# Tuning an antibody against a patch of greasy and charged helices

A surface that mixes oil with charge asks two things of a binder. Hydrophobic side chains need a snug cover, while the charges beside them need either water or a polar partner. The largely helical site considered here, on a regulator of ribonuclease activity B domain-containing protein from Bacteroidota, sets aromatic rings among both acids and bases.

Target sequence: MQTDLTQLKSIFIKMNEDGFDTKSSLKWSFYFIDTRKDKLELLFRELKDYNYVIEKFDFNKDDEWVLQVSKIDSLTPEKLHKRNIAFNELADFYDAKLYDGWDVEKL

Starting antibody Fv: VH: EVQLVQSGAEVKKPGASVKVSCKASGYTLGFDRMHWVRQAPGQGLEWIGYIYPGKGRTTYRRKFQGRVTMTADTSTSTVYMELSSLRSEDTAVYYCARAAFSLDITPHLDYWGQGTLVTVSS VL: DVQVTQSPSSLSASVGDRVTITCRSSQSVDDDSYVNSLSWYLHKPGKAPQLLIYMISNRASGVPDRFSGSGSGTDFTLTISSLQPEDFATYYCQQNDNHRFTFGQGTKVEIK

Co-folded model of the target and the binder:
């Protein structure tokens, strides 16, 4: 996933304008993709130690496994930028096809 | 306990190569980057580069590009640094040092080997 | 490449003194698109370097409370609130720039 701090700062401004309180705790989701389930299972064992949980882990119609993990967290553009970089490294280490991105939802 | 144990001191002539080992224990070698740092007599610490042991991927400081090779053997929990075309100014203590992977904490060197003195003299 | 400059290069102090060491980087820690930060290390002759501070202000495990770090942007400070006999050493700041490390030239703290 490509990540840019300036872009993330702009996204957070828009999220606040649209009624998200980005300073509060929110439910943050992150997505990993590969053709093999076992690579993503190994990747999740690392994330479990950081208190991530599986939201969804399904095989899609494009012949890919999609791992969605989530955590209740309070992130800033800077923290999310660092998280995106770290998740790209994690996907690379476990030979996952890609770290696909993130989304957020209100509690 | 995390420990990094390096190979013993070496004496080399100019133009030779040296290969220093760093054996890791107390964690599984592979995911955390292993850095190499040297200190020449009367000088400060100088970063050389790192290896990503599980993938064998390396990054070197430009000054060392073409003279340094880092490798890893995860089955023996050992990282190696080889420096070729040695010069007298390569005389230094060479350290391996670990940067643990973290989602929230930026890279830093938490555990260091004891150092390996490499002396290059004619 | 990132350049990191420490000040002073050396200092003399007595046990109990407050010591301040500064570190200046050519590249901001907070304004860069890279993952970067600043750490401090202690180094005594014949021993391996020891991590003191990571991420500007966090003490490493086992590091006494007398050590503190602060700063932002390009300017950073290591403070020893009351110098102890075991604190006579050379101190290095180190900037991380996307897993590439640059050390300052070091600050030698000597007994007065």
């Amino acid at each position: 996933m490509q990540t840019d701090l300036t872009q993330l700062k702009s996204i957070f401004i828009k999220m606040n304008e649209d009624g998200f309180d980005t300073k509060s705790s929110l439910k943050w989701s992150f997505y990993f993709i590969d053709t093999r389930k076992d690579k993503l299972e190994l990747l999740f064992r690392e994330l479990k130690d950081y208190n991530y949980v599986i939201e969804k882990f399904d095989f899609n119609k494009d012949d890919e496994w999609v791992l969605q993990v989530s955590k209740i967290d309070s992130l800033t553009p800077e923290k999310l930028h660092k998280r995106n970089i770290a998740f790209n490294e994690l996907a690379d280490f476990y030979d996952a096809k890609l770290y696909d991105g993130w989304d957020v939802e209100k509690l | 306990e995390v420990q990094l144990v390096q190979s013993g001191a070496e004496v080399k002539k100019p133009g030779a190569s040296v290969k220093v080992s760093c054996k890791a224990s107390g964690y599984t070698l592979g995911f955390d980057r292993m850095h190499w740092v040297r200190q020449a007599p009367g000088q400060g610490l100088e970063w050389i580069g790192y290896i990503y042991p599980g993938k064998g991927r390396t990054t070197y400081r430009r000054k060392f590009q073409g003279r340094v090779t880092m490798t890893a053997d995860t089955s023996t929990s050992t990282v190696y640094m080889e420096l070729s075309s040695l010069r007298s100014e390569d005389t230094a203590v060479y350290y391996c040092a670990r940067a643990a992977f973290s989602l929230d904490i930026t890279p830093h060197l938490d555990y260091w080997g004891q150092g390996t003195l490499v002396t290059v003299s004619s | 490449d990132v350049q990191v400059t420490q000040s002073p290069s050396s200092l003399s102090a007595s046990v109990g003194d407050r010591v301040t060491i500064t570190c200046r980087s050519s590249q901001s820690v907070d304004d860069d698109s890279y993952v970067n930060s600043l750490s401090w290390y202690l180094h005594k002759p014949g021993k391996a370097p020891q991590l003191l501070i990571y991420m500007i202000s966090n003490r490493a495990s086992g590091v006494p409370d007398r050590f503190s770090g602060s700063g932002s942007g390009t300017d950073f400070t290591l403070t020893i609130s009351s110098l102890q006999p075991e604190d006579f050493a050379t101190y290095y700041c180190q900037q991380n720039d996307n897993h590439r490390f640059t050390f300052g030239q070091g600050t030698k703290v000597e007994i007065k």

All structures and outcomes here are computed rather than measured, with each replacement's effect inferred from a predicted interface. HC and LC mark the antibody's heavy and light chains, numbered sequentially along each chain.

At the start, HC Phe31, Tyr52 and Lys55 gather around target Phe93, while HC Leu103 nestles among target Tyr50, Tyr52, Arg83 and Phe87. HC Arg33, Lys55, Arg57 and Asp104 form salt bridges with target Glu89, Asp95, Asp92 and Arg83, respectively. Each variant is built on the best design so far, called the baseline.

## HC K55L and LC V35L

Honestly, the HC K55L and LC V35L mutant looks like a big step backward in predicted binding. HC Lys55, in CDR-H2, pairs with target Asp95 and hydrogen bonds to the Phe93 backbone, and a leucine side chain can do neither. LC Val35, in CDR-L1, only grazes target Ile85. The lysine is the likelier loss, but the variant cannot be placed reliably and neither replacement is isolated.

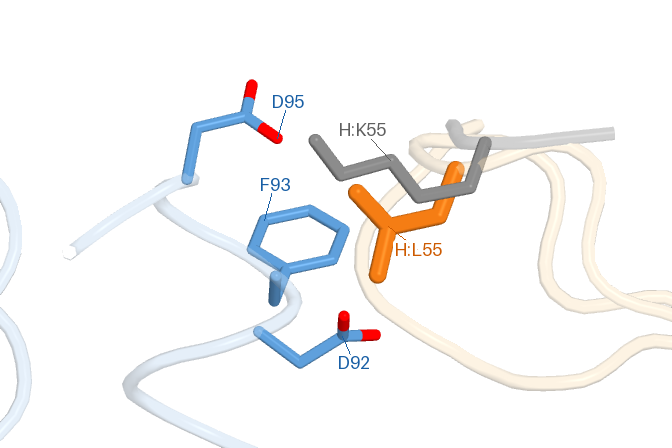
HC K55L overlaid on the earlier pose near target Asp92, Phe93 and Asp95, with the old side chain gray, the new one orange and the target's residues blue. Throughout, dashed lines are the polar contacts of just the one model drawn; the text goes by what most predictions agree on, which may be fewer bonds.

## HC S102D

Relative to the baseline, HC S102D makes the predicted interaction stronger. In CDR-H3, serine only brushes target Tyr50 and Ala86, whereas aspartate makes a backbone hydrogen bond to target Lys82. LC Tyr34 also gains contact with target Ile85. An acid may suit this basic stretch of helix, and it is carried forward.

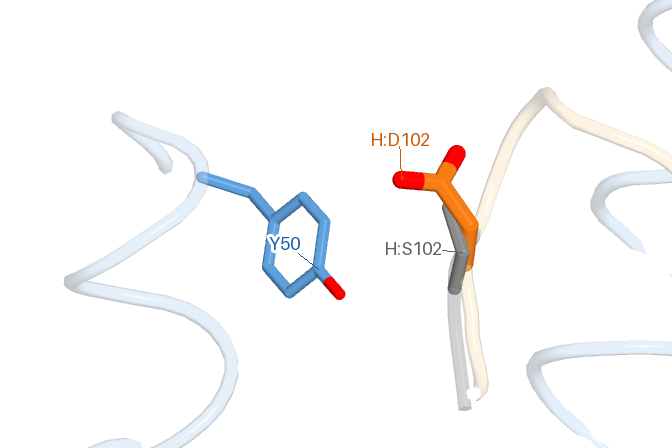
HC S102D beside target Tyr50.

## HC F31T and HC K55S

I'd call HC F31T with K55S a heavy loser for predicted binding. HC Phe31, in CDR-H1, covers target Leu90 and Phe93, while HC Lys55 leans on Phe93 and pairs with target Asp95. Two short polar residues probably give up both cover and charge pairing, though no dependable arrangement emerges to confirm it.

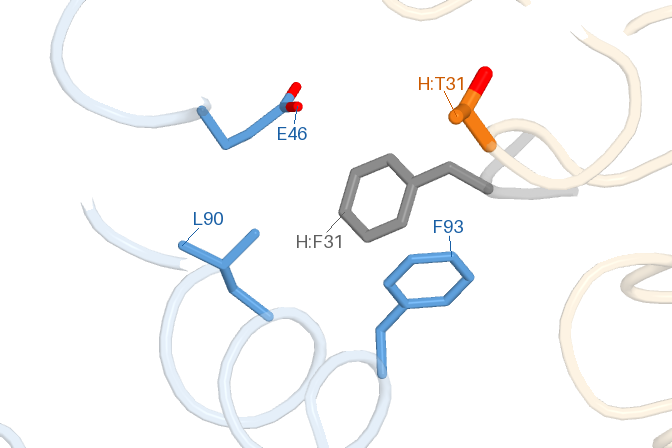
HC F31T overlaid on the earlier pose near target Glu46, Leu90 and Phe93.

## HC T106E

The HC T106E variant's predicted affinity stays about level with the baseline. Both residues rest against target Lys82 from CDR-H3, and the added charge yields no salt bridge. HC Phe101 also loses a backbone hydrogen bond to target Tyr50. Threonine stays.

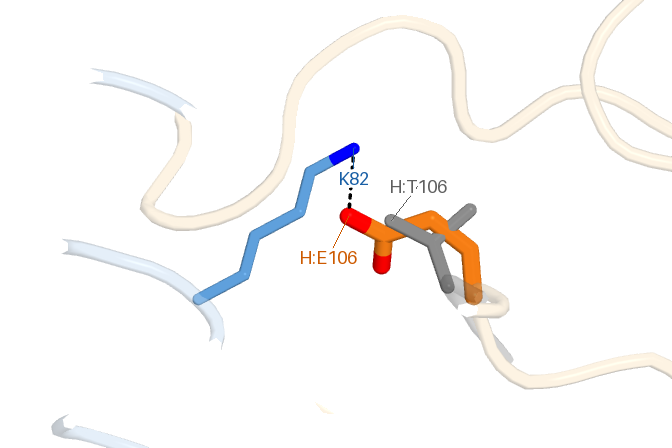
HC T106E beside target Lys82.

## HC L103Y

HC L103Y makes modelled binding much weaker. The CDR-H3 leucine sits against target Tyr50, Tyr52 and Phe87. Tyrosine leaves Tyr52 and adds Leu47, Arg83 and Ala86, but HC Asp104 now lies near the like charge of target Asp73. The ring may be forcing the loop to sit awkwardly, so touching more need not mean fitting better.

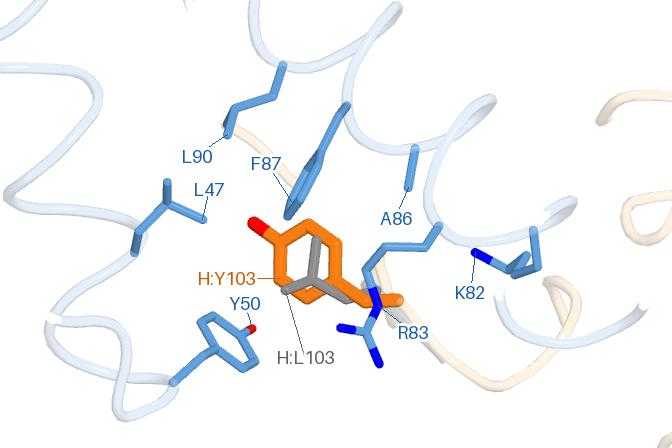
HC L103Y among target Leu47, Tyr50, Arg83, Ala86 and Phe87.

## HC R57D and HC D104Y

Once HC R57D and D104Y are introduced, the predicted interaction weakens sharply. HC Arg57 in CDR-H2 pairs with target Asp92, and HC Asp104 in CDR-H3 with target Arg83. One replacement would set acid against acid, and the other removes a countercharge. Either could explain why no convincing complex forms in the model.

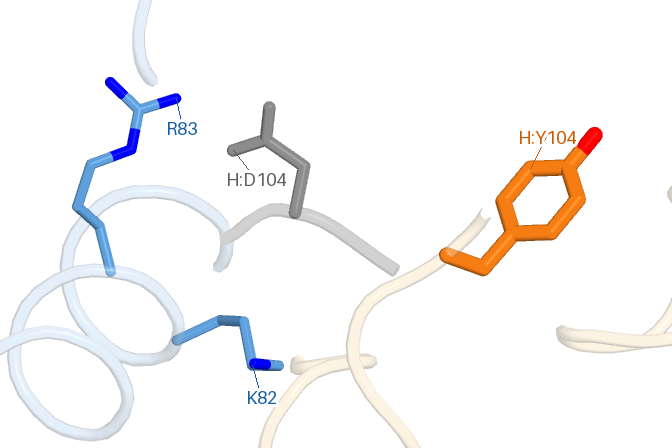
HC D104Y overlaid on the earlier pose near target Lys82 and Arg83.

## HC Y52A

Honestly, the HC Y52A mutant looks like a wash in the prediction. The CDR-H2 tyrosine lies against target Phe93, while alanine keeps no consistent contact. HC Phe31 picks up target Glu89. Other residues around Phe93 may make the tyrosine dispensable, but the baseline is unchanged.

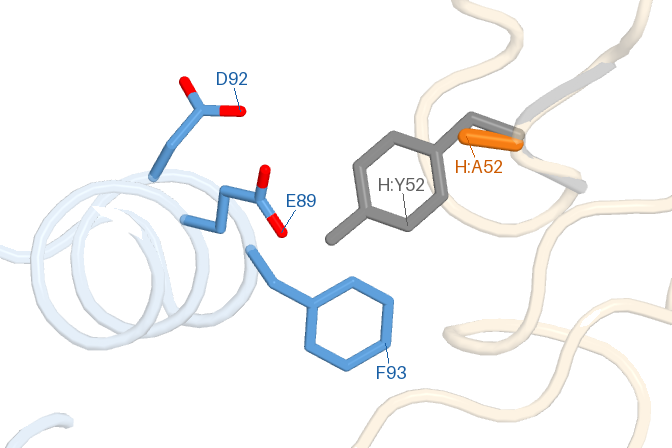
HC Y52A near target Glu89, Asp92 and Phe93.

## HC G54N and LC S33P

Relative to the baseline, HC G54N with LC S33P makes the computed interaction stronger. In CDR-H2, glycine hardly reaches target Phe93, whereas asparagine rests on it and hydrogen bonds to its backbone. In CDR-L1, proline trades serine's contact with target His81 for Glu78, and may stiffen the loop. Both are carried forward, with the credit unresolved.

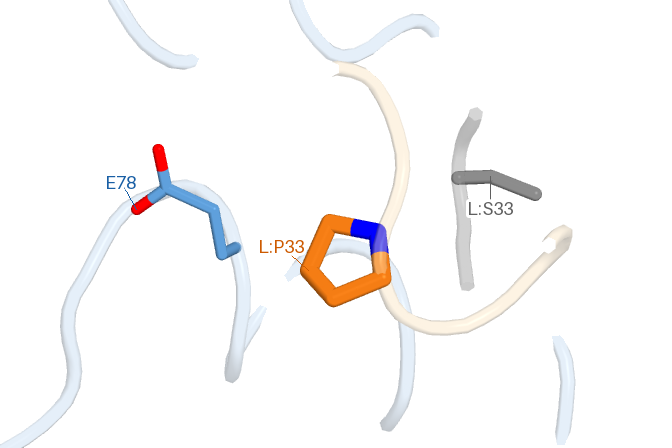
LC S33P beside target Glu78, with the old binder overlaid on the new pose.

## HC L103V and HC D104S

I'd call HC L103V with D104S a loser for predicted binding, by a wide margin. Valine has less reach toward target Tyr50, Arg83 and Phe87 than leucine, and serine cannot keep the salt bridge to Arg83. The variant has no trustworthy placement, and either loss could be responsible.

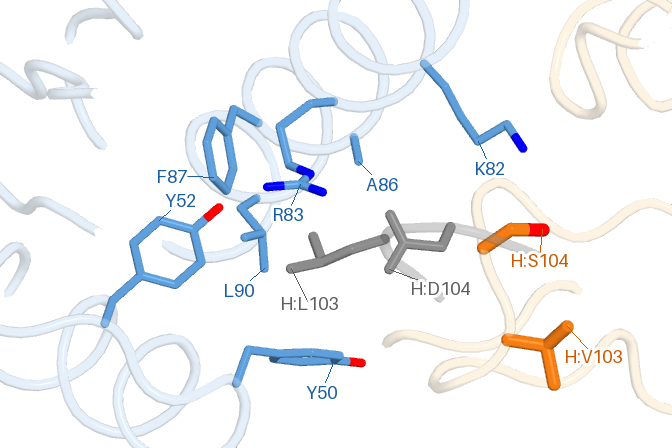
HC L103V and D104S overlaid on the earlier pose near target Tyr50, Arg83 and Phe87.

## HC D102I

The HC D102I variant's expected affinity sinks far below the baseline. Here HC Asp102 only skims target Tyr50 and Ala86, so its contacts don't explain why isoleucine leaves the complex so uncertain. A branched, greasy residue may disturb the loop's shape or its contact with water.

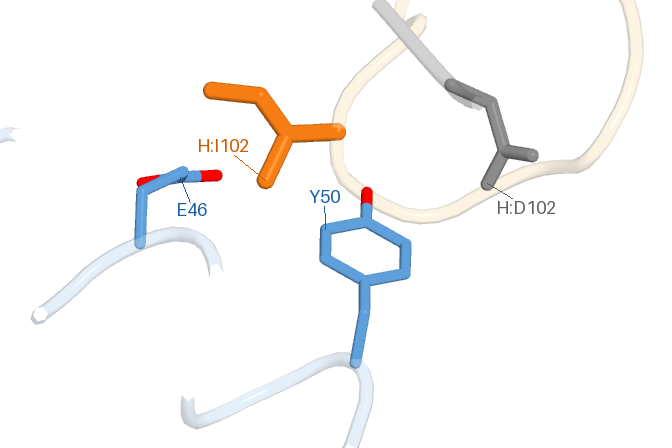
HC D102I overlaid on the earlier pose near target Glu46 and Tyr50.

## HC F31Y and HC D102Q

HC F31Y with D102Q makes predicted binding far weaker. The antibody docks differently: HC residue 31 leaves target Leu90 and Phe93 for Leu42, and HC Gln102 grazes target Asp49 instead of Tyr50 and Ala86. A hydroxyl on a greasy patch or the missing charge could each disfavor the earlier arrangement.

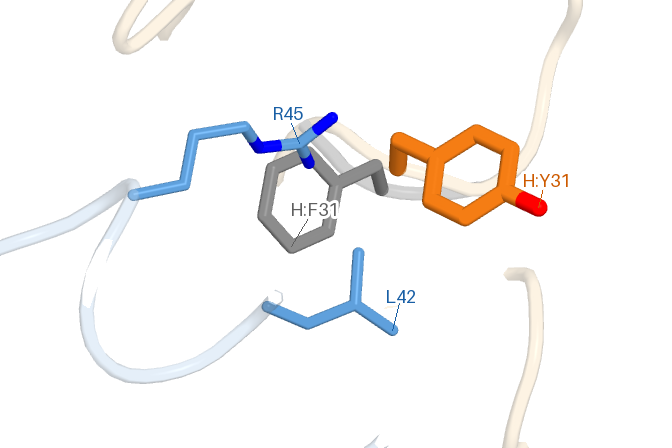
HC F31Y near target Leu42 and Arg45, with the old binder overlaid on the new pose.

## LC D32Y

Once LC D32Y is introduced, the modelled interaction weakens greatly. This CDR-L1 aspartate makes only glancing contact with target Leu5 and His81, yet with tyrosine the antibody finds no well-defined position. The contacts offer no explanation, though bulk or charge may matter.

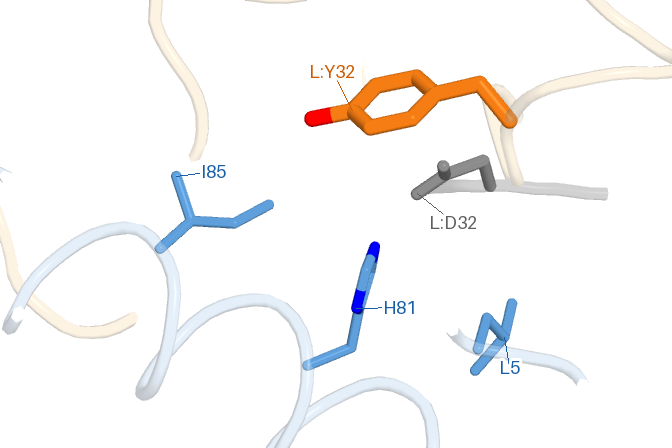
LC D32Y near target Leu5, His81 and Ile85.

## HC F31L and HC L103I

Honestly, the HC F31L and L103I mutant looks like an improvement in predicted binding. HC Leu31 keeps target Phe93 but lets go of Leu90. HC Ile103 retains target Tyr50, Arg83 and Phe87 and adds a backbone hydrogen bond to Lys82. Elsewhere, LC Asp32 settles against target Leu5, and HC Asn54 loses its hydrogen bond. Isoleucine's branching may seat the loop better at the same volume, but neither replacement is tested alone. Both join the baseline.

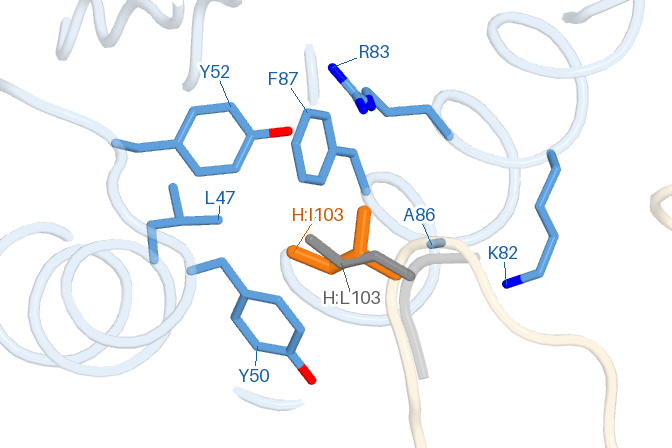
HC L103I among target Tyr50, Lys82, Arg83 and Phe87.

## HC N54G

Relative to the baseline, HC N54G makes the predicted interaction stronger. Restoring glycine gives up most of this position's contact with target Phe93, while HC Ile103 gains target Ala86. With its hydrogen bond already gone, asparagine may offer less than glycine's backbone freedom. Glycine is kept. This hints that LC S33P drives the earlier paired gain, although the surrounding sequence now differs.

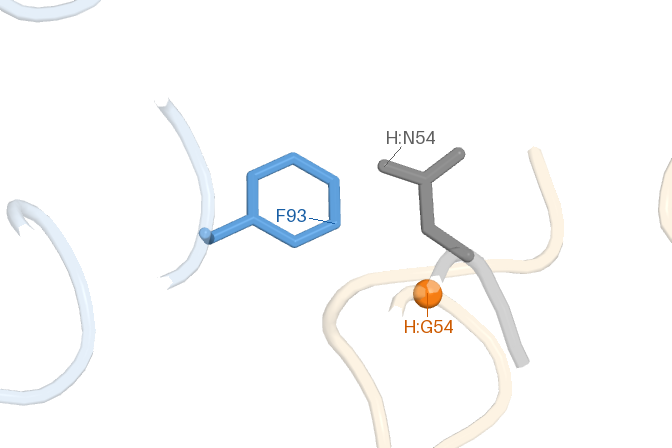
HC N54G beside target Phe93.

## HC I103W

I'd call HC I103W a major loser for computed binding. Tryptophan reaches target Leu47 but gives up Ala86 and the hydrogen bond to Lys82. Farther off, HC Leu31 loses target Leu90, which it touches in this baseline, and HC Tyr52 loses target Phe93. As with tyrosine here, a large ring seems to unsettle the wider fit.

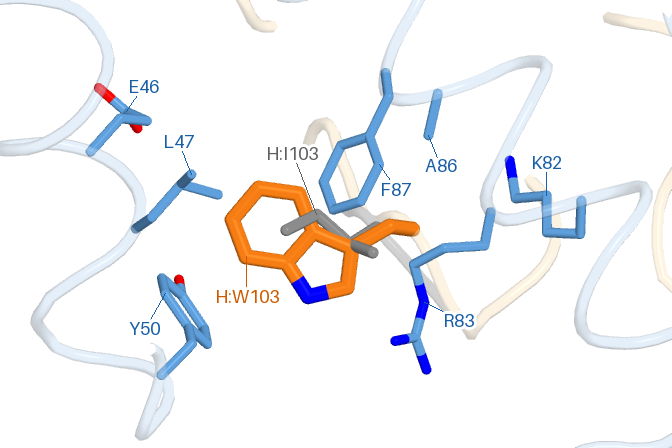
HC I103W among target Leu47, Tyr50, Arg83 and Phe87.

## HC D102I and HC I103L

With HC D102I and I103L, predicted affinity falls far below the baseline. The antibody shifts, and both backbone hydrogen bonds to target Lys82 disappear. HC Ile102 merely brushes target Arg45, and HC Leu103 leaves the pocket by target Phe87 to skim Arg45, Lys48 and Asp49. Leucine serves in earlier baselines and D102I does badly alone, so D102I is the likelier cause.

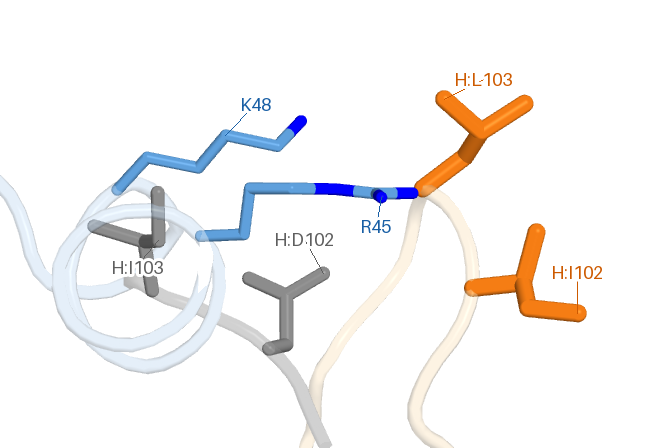
HC D102I and I103L near target Arg45 and Lys48, with the old binder overlaid on the new pose.

## What this target wants

The best design is the baseline reached with HC N54G. It differs from the start by HC F31L, S102D and L103I and LC S33P, and its predicted binding is far better.

Final design: VH: EVQLVQSGAEVKKPGASVKVSCKASGYTLGLDRMHWVRQAPGQGLEWIGYIYPGKGRTTYRRKFQGRVTMTADTSTSTVYMELSSLRSEDTAVYYCARAAFDIDITPHLDYWGQGTLVTVSS VL: DVQVTQSPSSLSASVGDRVTITCRSSQSVDDDPYVNSLSWYLHKPGKAPQLLIYMISNRASGVPDRFSGSGSGTDFTLTISSLQPEDFATYYCQQNDNHRFTFGQGTKVEIK

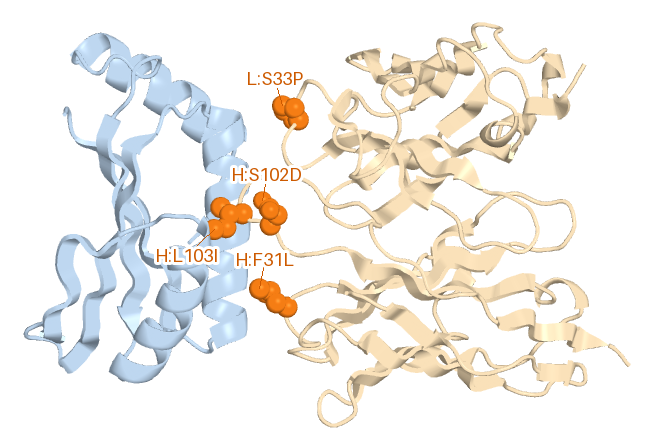
The whole final complex, with the target pale blue, the binder pale orange and the side chains that differ from the start as orange spheres.

The predictions favor medium-sized hydrophobic side chains at two places: HC Ile103 among target Tyr50, Arg83, Ala86 and Phe87, and HC Leu31 over target Leu90 and Phe93. HC Phe101, never varied, covers target Ala86, Glu89 and Leu90. LC Pro33 and Tyr34 extend the footprint to target Glu78.

Around that core, they favor matched charges: HC Arg33, Lys55 and Arg57 facing target Glu89, Asp95 and Asp92, and HC Asp104 facing target Arg83. None of these is replaced alone, so their individual worth is uncertain. Aspartate is the preferred residue tried at HC 102, and glycine at HC 54 in the final setting, while HC Y52A and T106E make little difference.

The predictions argue against large aromatics at HC 103, isoleucine at HC 102, tyrosine at LC 32, and combinations that remove or reverse the paired charges.